The target is a bacterial transcription regulator, a Cro/CI family-related protein, possibly just one domain of it.

Target sequence: MPVDEPHRVLCHLDDLLERRGMTLAALADAVGVTVVNLSVLKNNRAKAVRFSTLTAICEALDCAVGELFTIAPE

Starting binder: SPKKLSKKEIRKEVRKIVRRMRKAMKSGENVDPYDVAVAVGKKYGKDVAEGFIREQVKEAAKDIEKNGGFFGSSPAEIADEIRKAIAEN

This is the structural model for those sequences.
């Protein structure tokens, strides 16, 4: 499937950051990406994520992949 | 005709904004460049906001080899999304 197909994936990064008391900048530093790029994910503008980056994000947040992403209802 | 900021004045304002944002991040403030871009558009107008967006795209490009291209978005798409957010607010 082309990466620009419609999808219903919701990213819950904003909520997880709040619950962990962690800033976007702190997470970006822990993952090794720029804050502006990580902001793309936080604001639901991402089209893809590498599994290695996904692993780093979930480890830094101490969360499961299913806590980070859900599928929105139709 | 009404006075506009010169290109030199725009660059000066953009540098100040970027510096303040980085300082806030280092001090532990929860700062999102997306929200900053919206605020810049409202406070300083389009020309300063365009300069700020250009700087953010440069920053995001540094990740391309680590991250596979902005979570699947292009630099142009990131810039367009920020411009849309400014226009919506």
């Amino acid at each position: 499937m082309p990466v620009d197909e419609p999808h219903r994936v919701l990213c819950h990064l904003d909520d997880l950051l709040e619950r962990r008391g962690m800033t976007l900048a702190a997470l970006a530093d822990a993952v090794g990406v720029t804050v502006v790029n990580l902001s793309v994910l936080k604001n639901n503008r991402a089209k893809a994520v590498r599994f290695s980056t996904l692993t780093a994000i979930c480890e830094a947040l101490d969360c499961a992949v299913g806590e980070l992403f859900t599928i929105a209802p139709e | 005709s009404p006075k506009k900021l010169s290109k030199k004045e725009i660059r000066k304002e953009v540098r100040k904004i970027v510096r303040r944002m980085r300082k806030a991040m280092k001090s532990g403030e929860n700062v999102d460049p997306y929200d900053v871009a919206v605020a810049v558009g409202k406070k300083y107008g389009k020309d300063v906001a365009e300069g700020f967006i250009r700087e953010q795209v440069k920053e995001a490009a540094k990740d391309i080899e680590k991250n596979g291209g902005f979570f699947g978005s292009s630099p142009a798409e990131i810039a367009d999304e920020i411009r849309k957010a400014i226009a919506e607010n």

All structures and binding changes described here come from computation, and none has been checked by experiment.

What happens when Glu59Met is introduced in the binder's third helix? Predicted affinity is about the same. Glutamate rests against the target's Val36, whereas methionine only grazes Thr34, suggesting that the original contact contributes little. The starting design remains the parent, the best design so far and the basis for each new candidate.

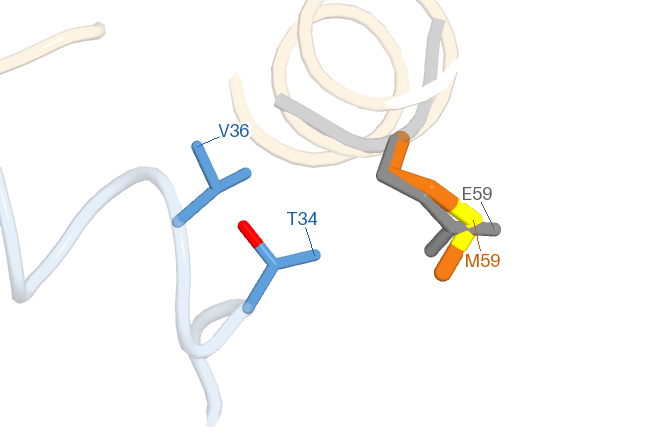
Glu59Met near target Thr34 and Val36, with the old side chain in gray, the new one in orange and target residues in blue. Only one of the repeated predictions is pictured each time, with dashes for its possible hydrogen bonds; the description keeps to bonds found in a majority of the models.

Does Asn67Gln, in the binder's loop after the third helix, make a difference? The predicted effect is neutral. Asparagine lies against the target's Val33, while the longer glutamine merely brushes Val33 and Thr53. Neither amide forms a hydrogen bond with the target, so there may be little to lose.

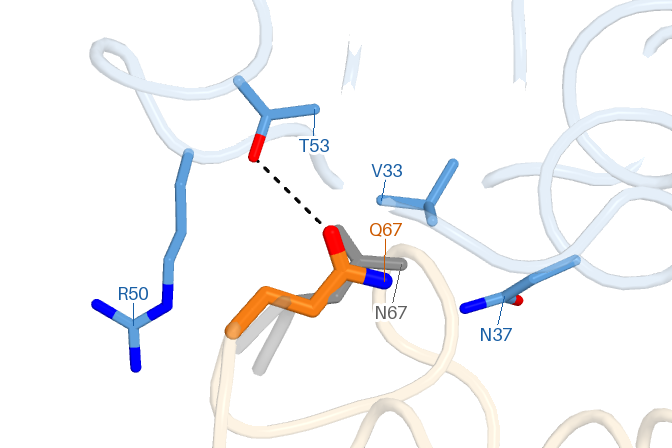
Asn67Gln with target Val33, Asn37, Arg50 and Thr53.

How does the binder fare with Gln56Tyr in the third helix and Ser73Asp in the following loop? Predicted affinity holds steady. Where glutamine hardly reaches the target's Val36, tyrosine covers Val36 and Val40 and hydrogen-bonds to Ser39 and the Val36 backbone. However, Asp73 trades serine's bond to the target's Arg45 backbone for contact with Lys47, and binder Ile78 leaves Val40. Gains and losses may cancel, and neither replacement is kept.

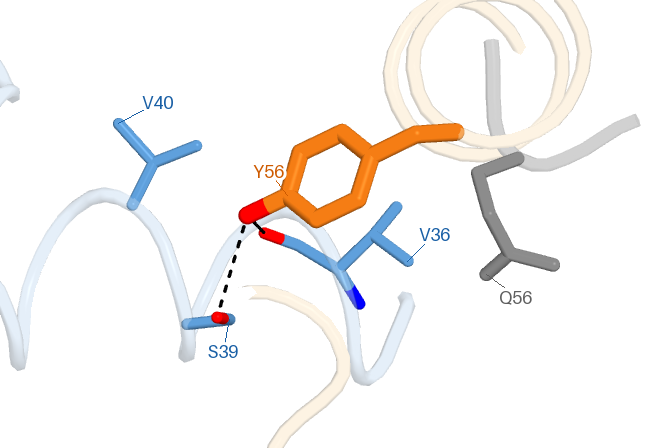
Gln56Tyr with target Val36, Ser39 and Val40.

What about Asp63Glu in the third helix together with Phe70Leu in the loop? The calculation has no clear preference. Glutamate preserves aspartate's contacts with the target's Val33, Thr34 and Asn37, including hydrogen bonds to the latter two. Leucine stays beside Asn37, as phenylalanine does, and adds Val33. Both replacements conserve the general chemistry, which plausibly explains the tolerance.

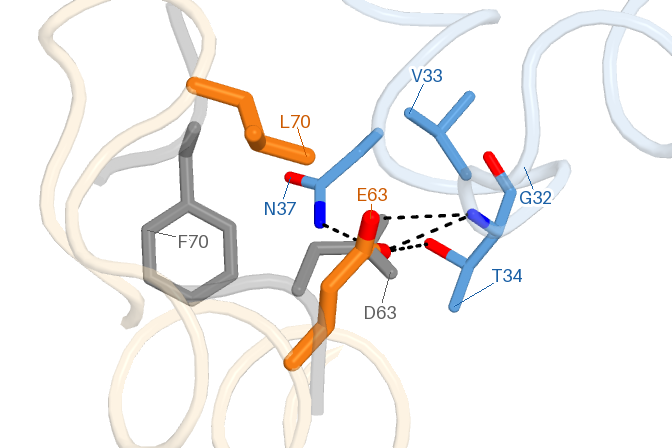
Asp63Glu and Phe70Leu with target Gly32, Val33, Thr34 and Asn37.

How does the branched, nonpolar side chain of Glu59Ile compare? This candidate is expected to bind about as well as the parent. Isoleucine keeps the contact with the target's Val36 and adds Thr34, while binder Tyr34 reaches the target's Arg45. A hydrophobic residue suits a valine neighbor in principle, but brings no clear benefit here.

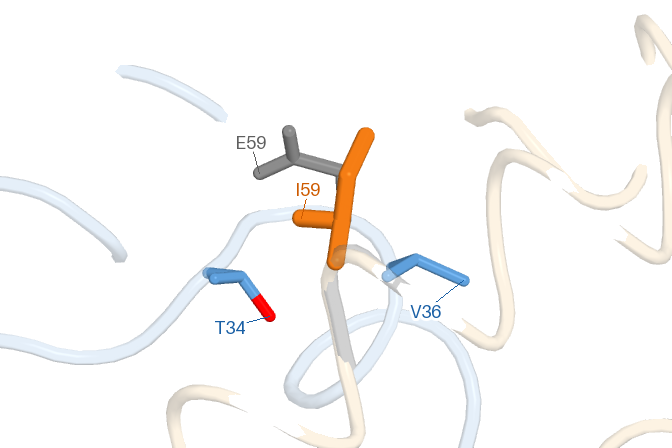
Glu59Ile with target Thr34 and Val36.

And the shorter, polar side chain of Glu59Asn? Predicted binding is essentially unchanged. Asparagine loses the target's Val36 and finds no lasting partner, good evidence that the interface depends little on this side chain.

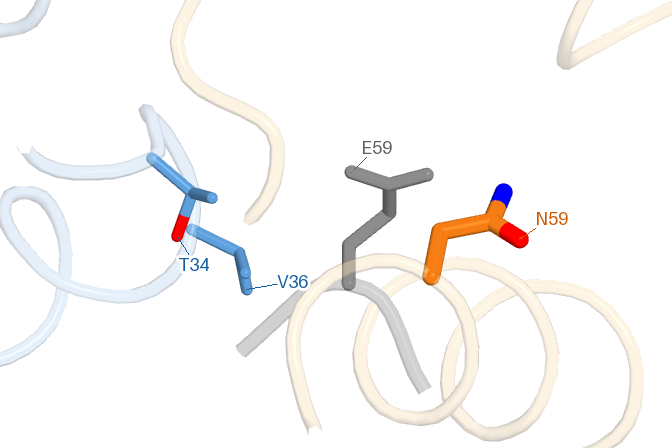
Glu59Asn with target Thr34 and Val36.

What follows from Asp32Asn, in the loop just before the binder's second helix? Predicted affinity is much lower. Aspartate sits against the target's Leu24, accepts hydrogen bonds from Ser39 and Asn43, and forms a salt bridge with Lys42. Asparagine only skims these residues. Since the two side chains are almost the same size, the likely cause is the missing negative charge and the bonds it supports. The parent keeps its aspartate.

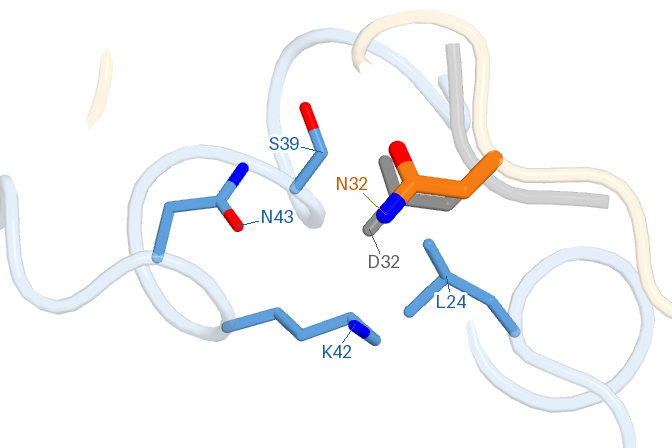
Asp32Asn with target Leu24, Ser39, Lys42 and Asn43.

How does Asp32Pro perform alongside Glu81Leu in the fourth helix? The pair is strongly disfavored by the calculation. In the parent, Asp32 and Glu81 form salt bridges with the target's Lys42 and Arg45 respectively, and neither new side chain can do so. The candidate cannot be placed reliably on the target, so its contacts are unknown. Losing Asp32 could be enough, leaving the role of Glu81 unresolved.

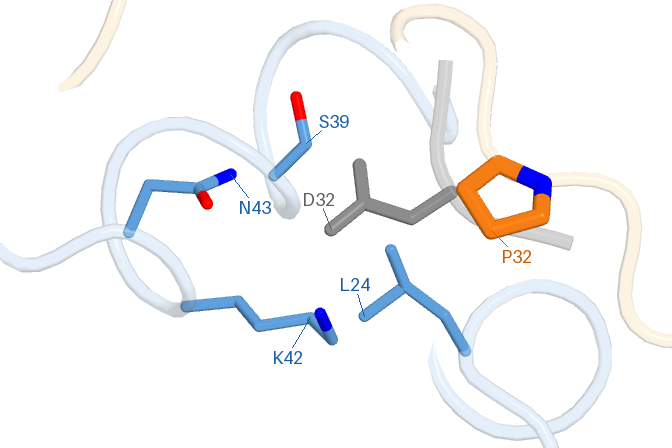
Asp32Pro with target Leu24, Ser39, Lys42 and Asn43.

What if Asp32Asn is combined with Phe70Leu? The candidate is expected to be a far weaker binder. Asn32 retains a hydrogen bond to the target's Asn43 but loses Leu24, Ser39 and Lys42, while Leu70 again adds Val33 to its Asn37 contact. Asp32Asn alone carries a similarly large penalty, so it is the probable cause.

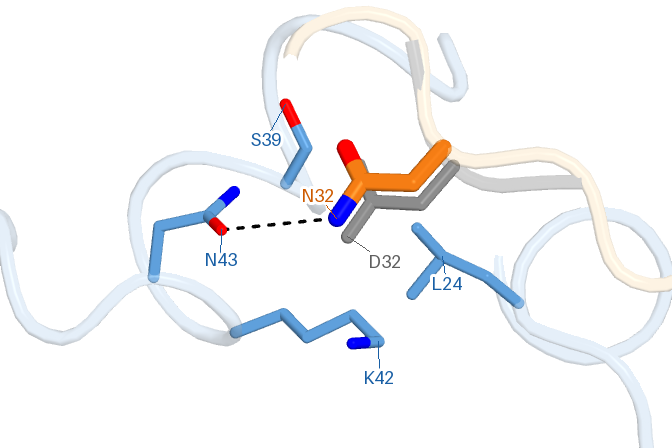
Asp32Asn with target Leu24, Ser39, Lys42 and Asn43.

Does pairing Glu59Asp with Asn67Gln change anything? The predicted effect is negligible. The shorter acid gives up the target's Val36 and only brushes Thr34, and glutamine takes over asparagine's contact with Val33. This agrees with the tolerance both positions show individually.

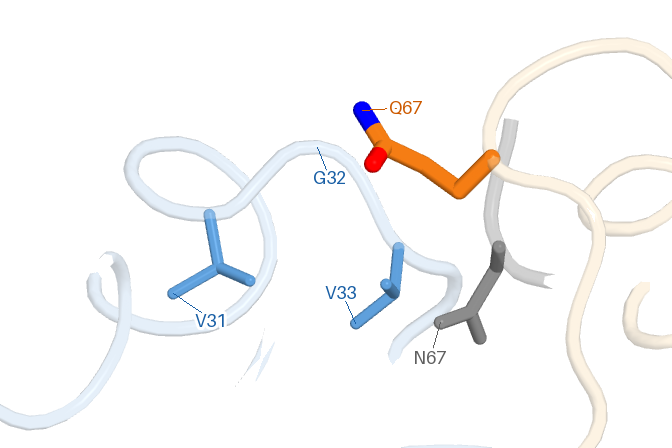
Asn67Gln, with the old binder overlaid on the new pose, near target Val31, Gly32 and Val33.

How does the third helix respond to Asp63Thr? Predicted affinity stays level. Threonine touches the target's Val33 but loses aspartate's hydrogen bonds to Thr34 and Asn37, and binder Phe71 loses its backbone bonds to Lys47 and Ala48. New contacts may compensate, with binder Tyr34 reaching the target's Ser39 and Arg45, and Phe71 reaching Val33. Unlike the acid at 32, this one appears dispensable.

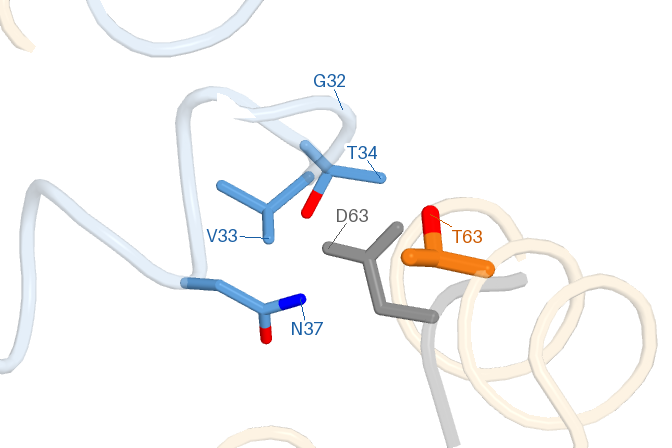
Asp63Thr with target Gly32, Val33, Thr34 and Asn37.

What comes of Gly72Pro in the loop and Ile82Phe in the fourth helix? Together they are predicted to boost binding, and this candidate becomes the parent. Isoleucine has no stable contact with the target, but the larger phenylalanine reaches Val36, as binder Ala60 now does too. Proline, like glycine, only grazes the target's Lys47 and Ala48, and binder Phe71 loses its backbone bond to Lys47. Better burial of Val36 or a stiffer loop could explain the gain, but neither replacement is tested alone.

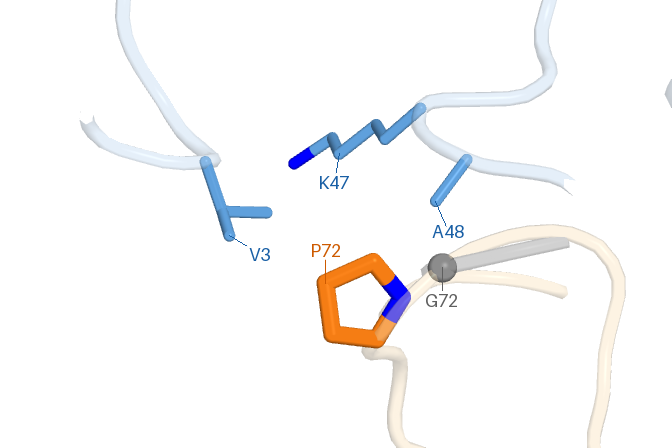
Gly72Pro with target Val3, Lys47 and Ala48.

On this new parent, what do Glu59Leu and Asp63Leu do? They are predicted to diminish binding sharply. Leu59 slips off the target's Val36, which binder Ala60 also leaves. Leu63 stays against Val33 and Thr34 but cannot form aspartate's hydrogen bonds. Threonine loses those without penalty, so the trouble may instead be a bulky, nonpolar group at a partly polar site, although Leu59 may share responsibility.

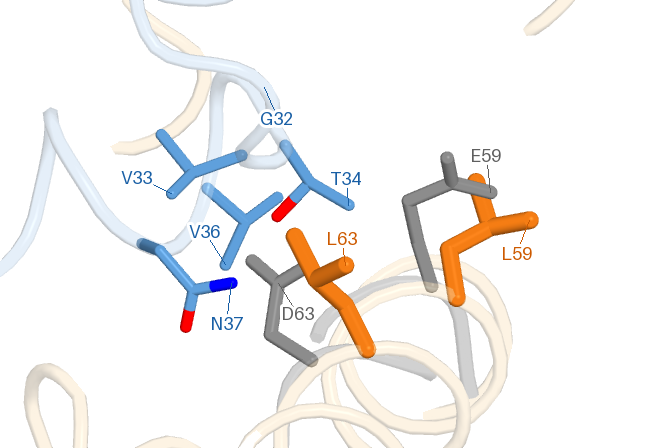
Asp63Leu and Glu59Leu with target Gly32, Val33, Thr34, Val36 and Asn37.

What is the effect of Ile64Tyr in the third helix with Phe71Tyr in the loop? Predicted affinity is comparable to the parent's. Neither residue at 64 engages the target consistently. Phe71, which in this parent lies against the target's Val40, Ala46 and Lys47, gives way to a tyrosine beside Asn37. The loop seems to accommodate more than one arrangement.

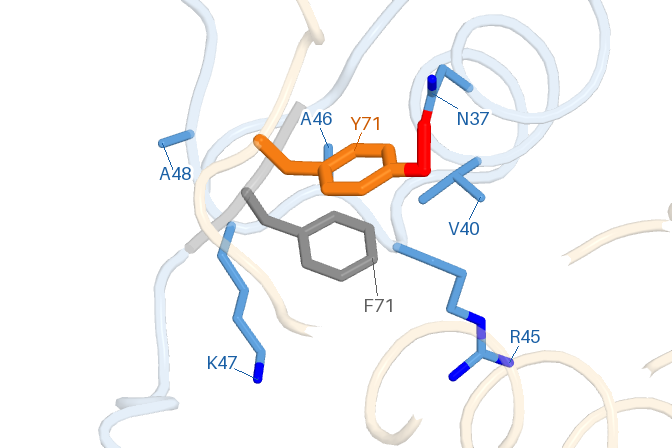
Phe71Tyr with target Asn37, Val40, Arg45, Ala46, Lys47 and Ala48.

And Phe71Tyr together with Pro72Ser? The calculation rates this candidate about equal to the parent. Tyrosine again moves to the target's Asn37, serine settles against Ala46, and the backbone of binder Gly69 bonds to Arg50. Proline is therefore replaceable in this setting, which hints, without proving it, that Phe82 matters more to the earlier gain. The parent retains Pro72.

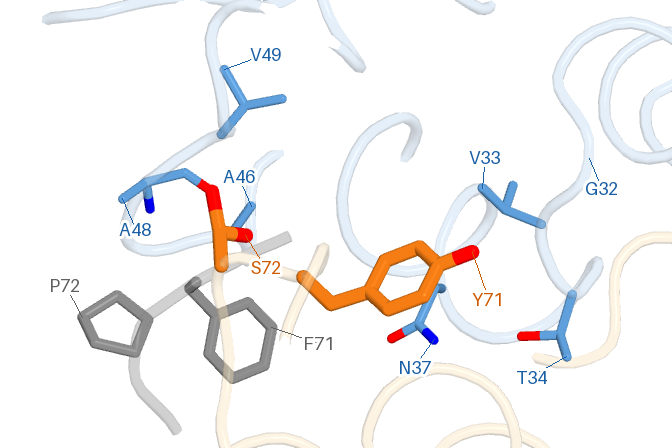
Phe71Tyr and Pro72Ser, with the old binder overlaid on the new pose, near target residues including Asn37, Ala46, Ala48 and Val49.

Do Glu29Asp, in the binder's first loop, and Ile64Leu shift the balance? No real change in binding is predicted. Either acid makes only glancing contact with the target's Thr23, and position 64 still has no steady partner. Conservative replacements at such peripheral positions probably have little to act on.

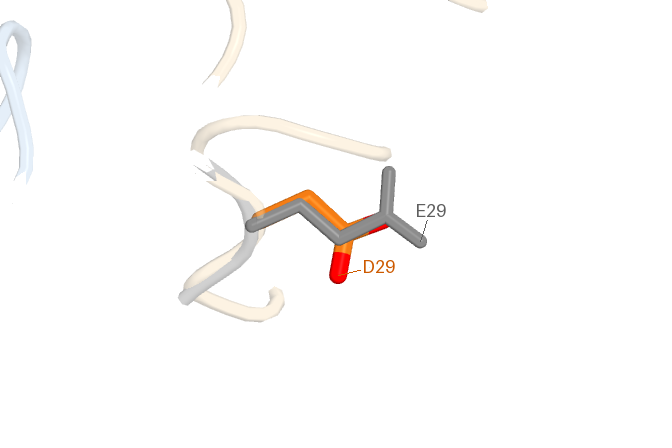
Glu29Asp, with no target residue close enough to be drawn.

What does Tyr34Phe do in the binder's second helix? Predicted affinity is higher, and the replacement is carried forward. Tyrosine touches the target's Asn43 and Arg45, and phenylalanine keeps both while adding Ser39 and Val40. Binder Pro33 also gains contact with Ser39, and Glu81 bonds to the Arg45 backbone. Removing a hydroxyl that has no hydrogen-bond partner on the target may let the ring sit more snugly.

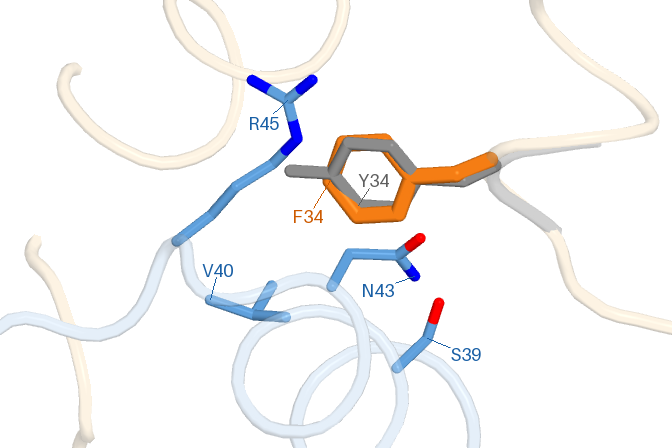
Tyr34Phe with target Ser39, Val40, Asn43 and Arg45.

How does Pro33Ser, in the second helix, work with Asp63Leu? The predicted effect is negative. Proline lies against the target's Val35, Val36 and Ser39. Serine loses Val35 and hydrogen-bonds to Ser39, while binder Asp32 loses its own bond to that residue. Leu63 again lacks aspartate's bonds to the target's Thr34 and Asn37. Either replacement could be responsible, though leucine at 63 also features in an earlier disfavored candidate.

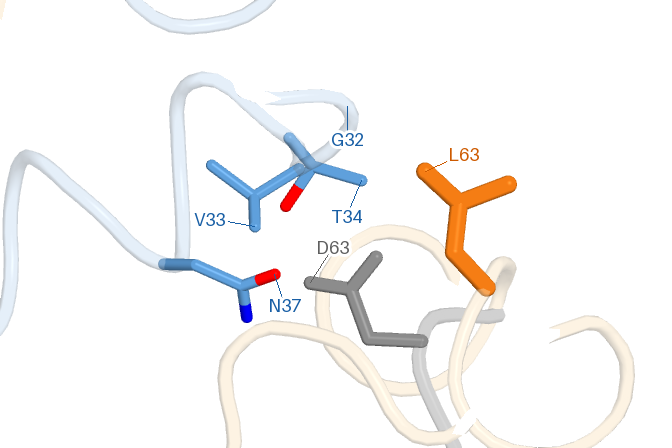
Asp63Leu with target Gly32, Val33, Thr34 and Asn37.

What happens with Asp32Asn and the loop replacement Ser73Ala? Binding is expected to be much weaker. Asn32 keeps only the bond to the target's Asn43, and binder Pro33 leaves Val36. Alanine touches the target's Lys47 but loses serine's bond to its backbone. The earlier results point to the lost charge at 32 as the main cause.

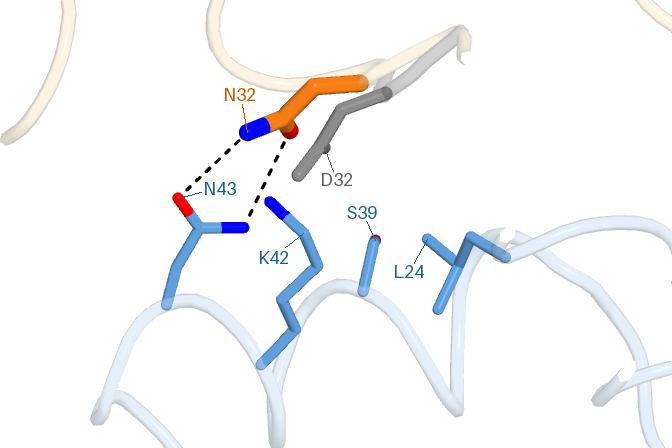
Asp32Asn with target Leu24, Ser39, Lys42 and Asn43.

The best design overall carries Tyr34Phe, Gly72Pro and Ile82Phe. Its interface is modelled with confidence, and its predicted affinity is much higher than the starting binder's.

Final binder: SPKKLSKKEIRKEVRKIVRRMRKAMKSGENVDPFDVAVAVGKKYGKDVAEGFIREQVKEAAKDIEKNGGFFPSSPAEIADEFRKAIAEN

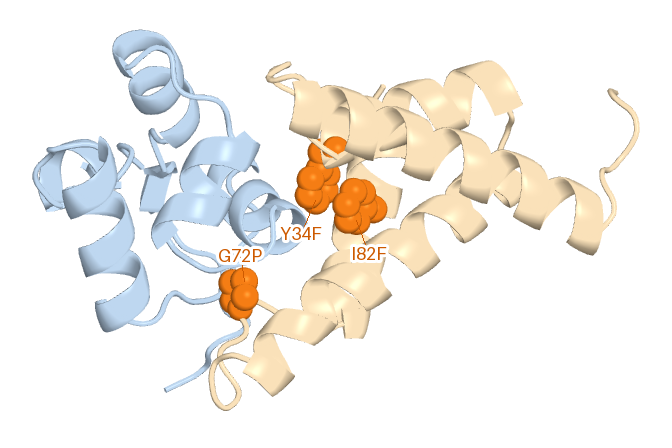
The final complex, with the target in pale blue, the binder in pale orange and side chains that differ from the start as orange spheres.

For this target, the predictions most clearly favor aspartate at binder position 32, where it meets the target's Lys42, Ser39 and Asn43. Next to it, they favor nonpolar rings around the target's Val35, Val36 and Val40: phenylalanine over tyrosine at 34, the retained Pro33, and Phe82, whose benefit is seen only together with Pro72. Binder Glu81 pairs with the target's Arg45, although its importance is not isolated.

Binder position 63 accepts aspartate, glutamate or threonine, while 59, 67 and the loop at 70 to 72 tolerate several side chains. The predictions argue against removing the charge at 32 and, less certainly, against leucine at 63 or serine at 33. They give little reason to add contacts for their own sake, since several candidates do so with no expected gain in binding.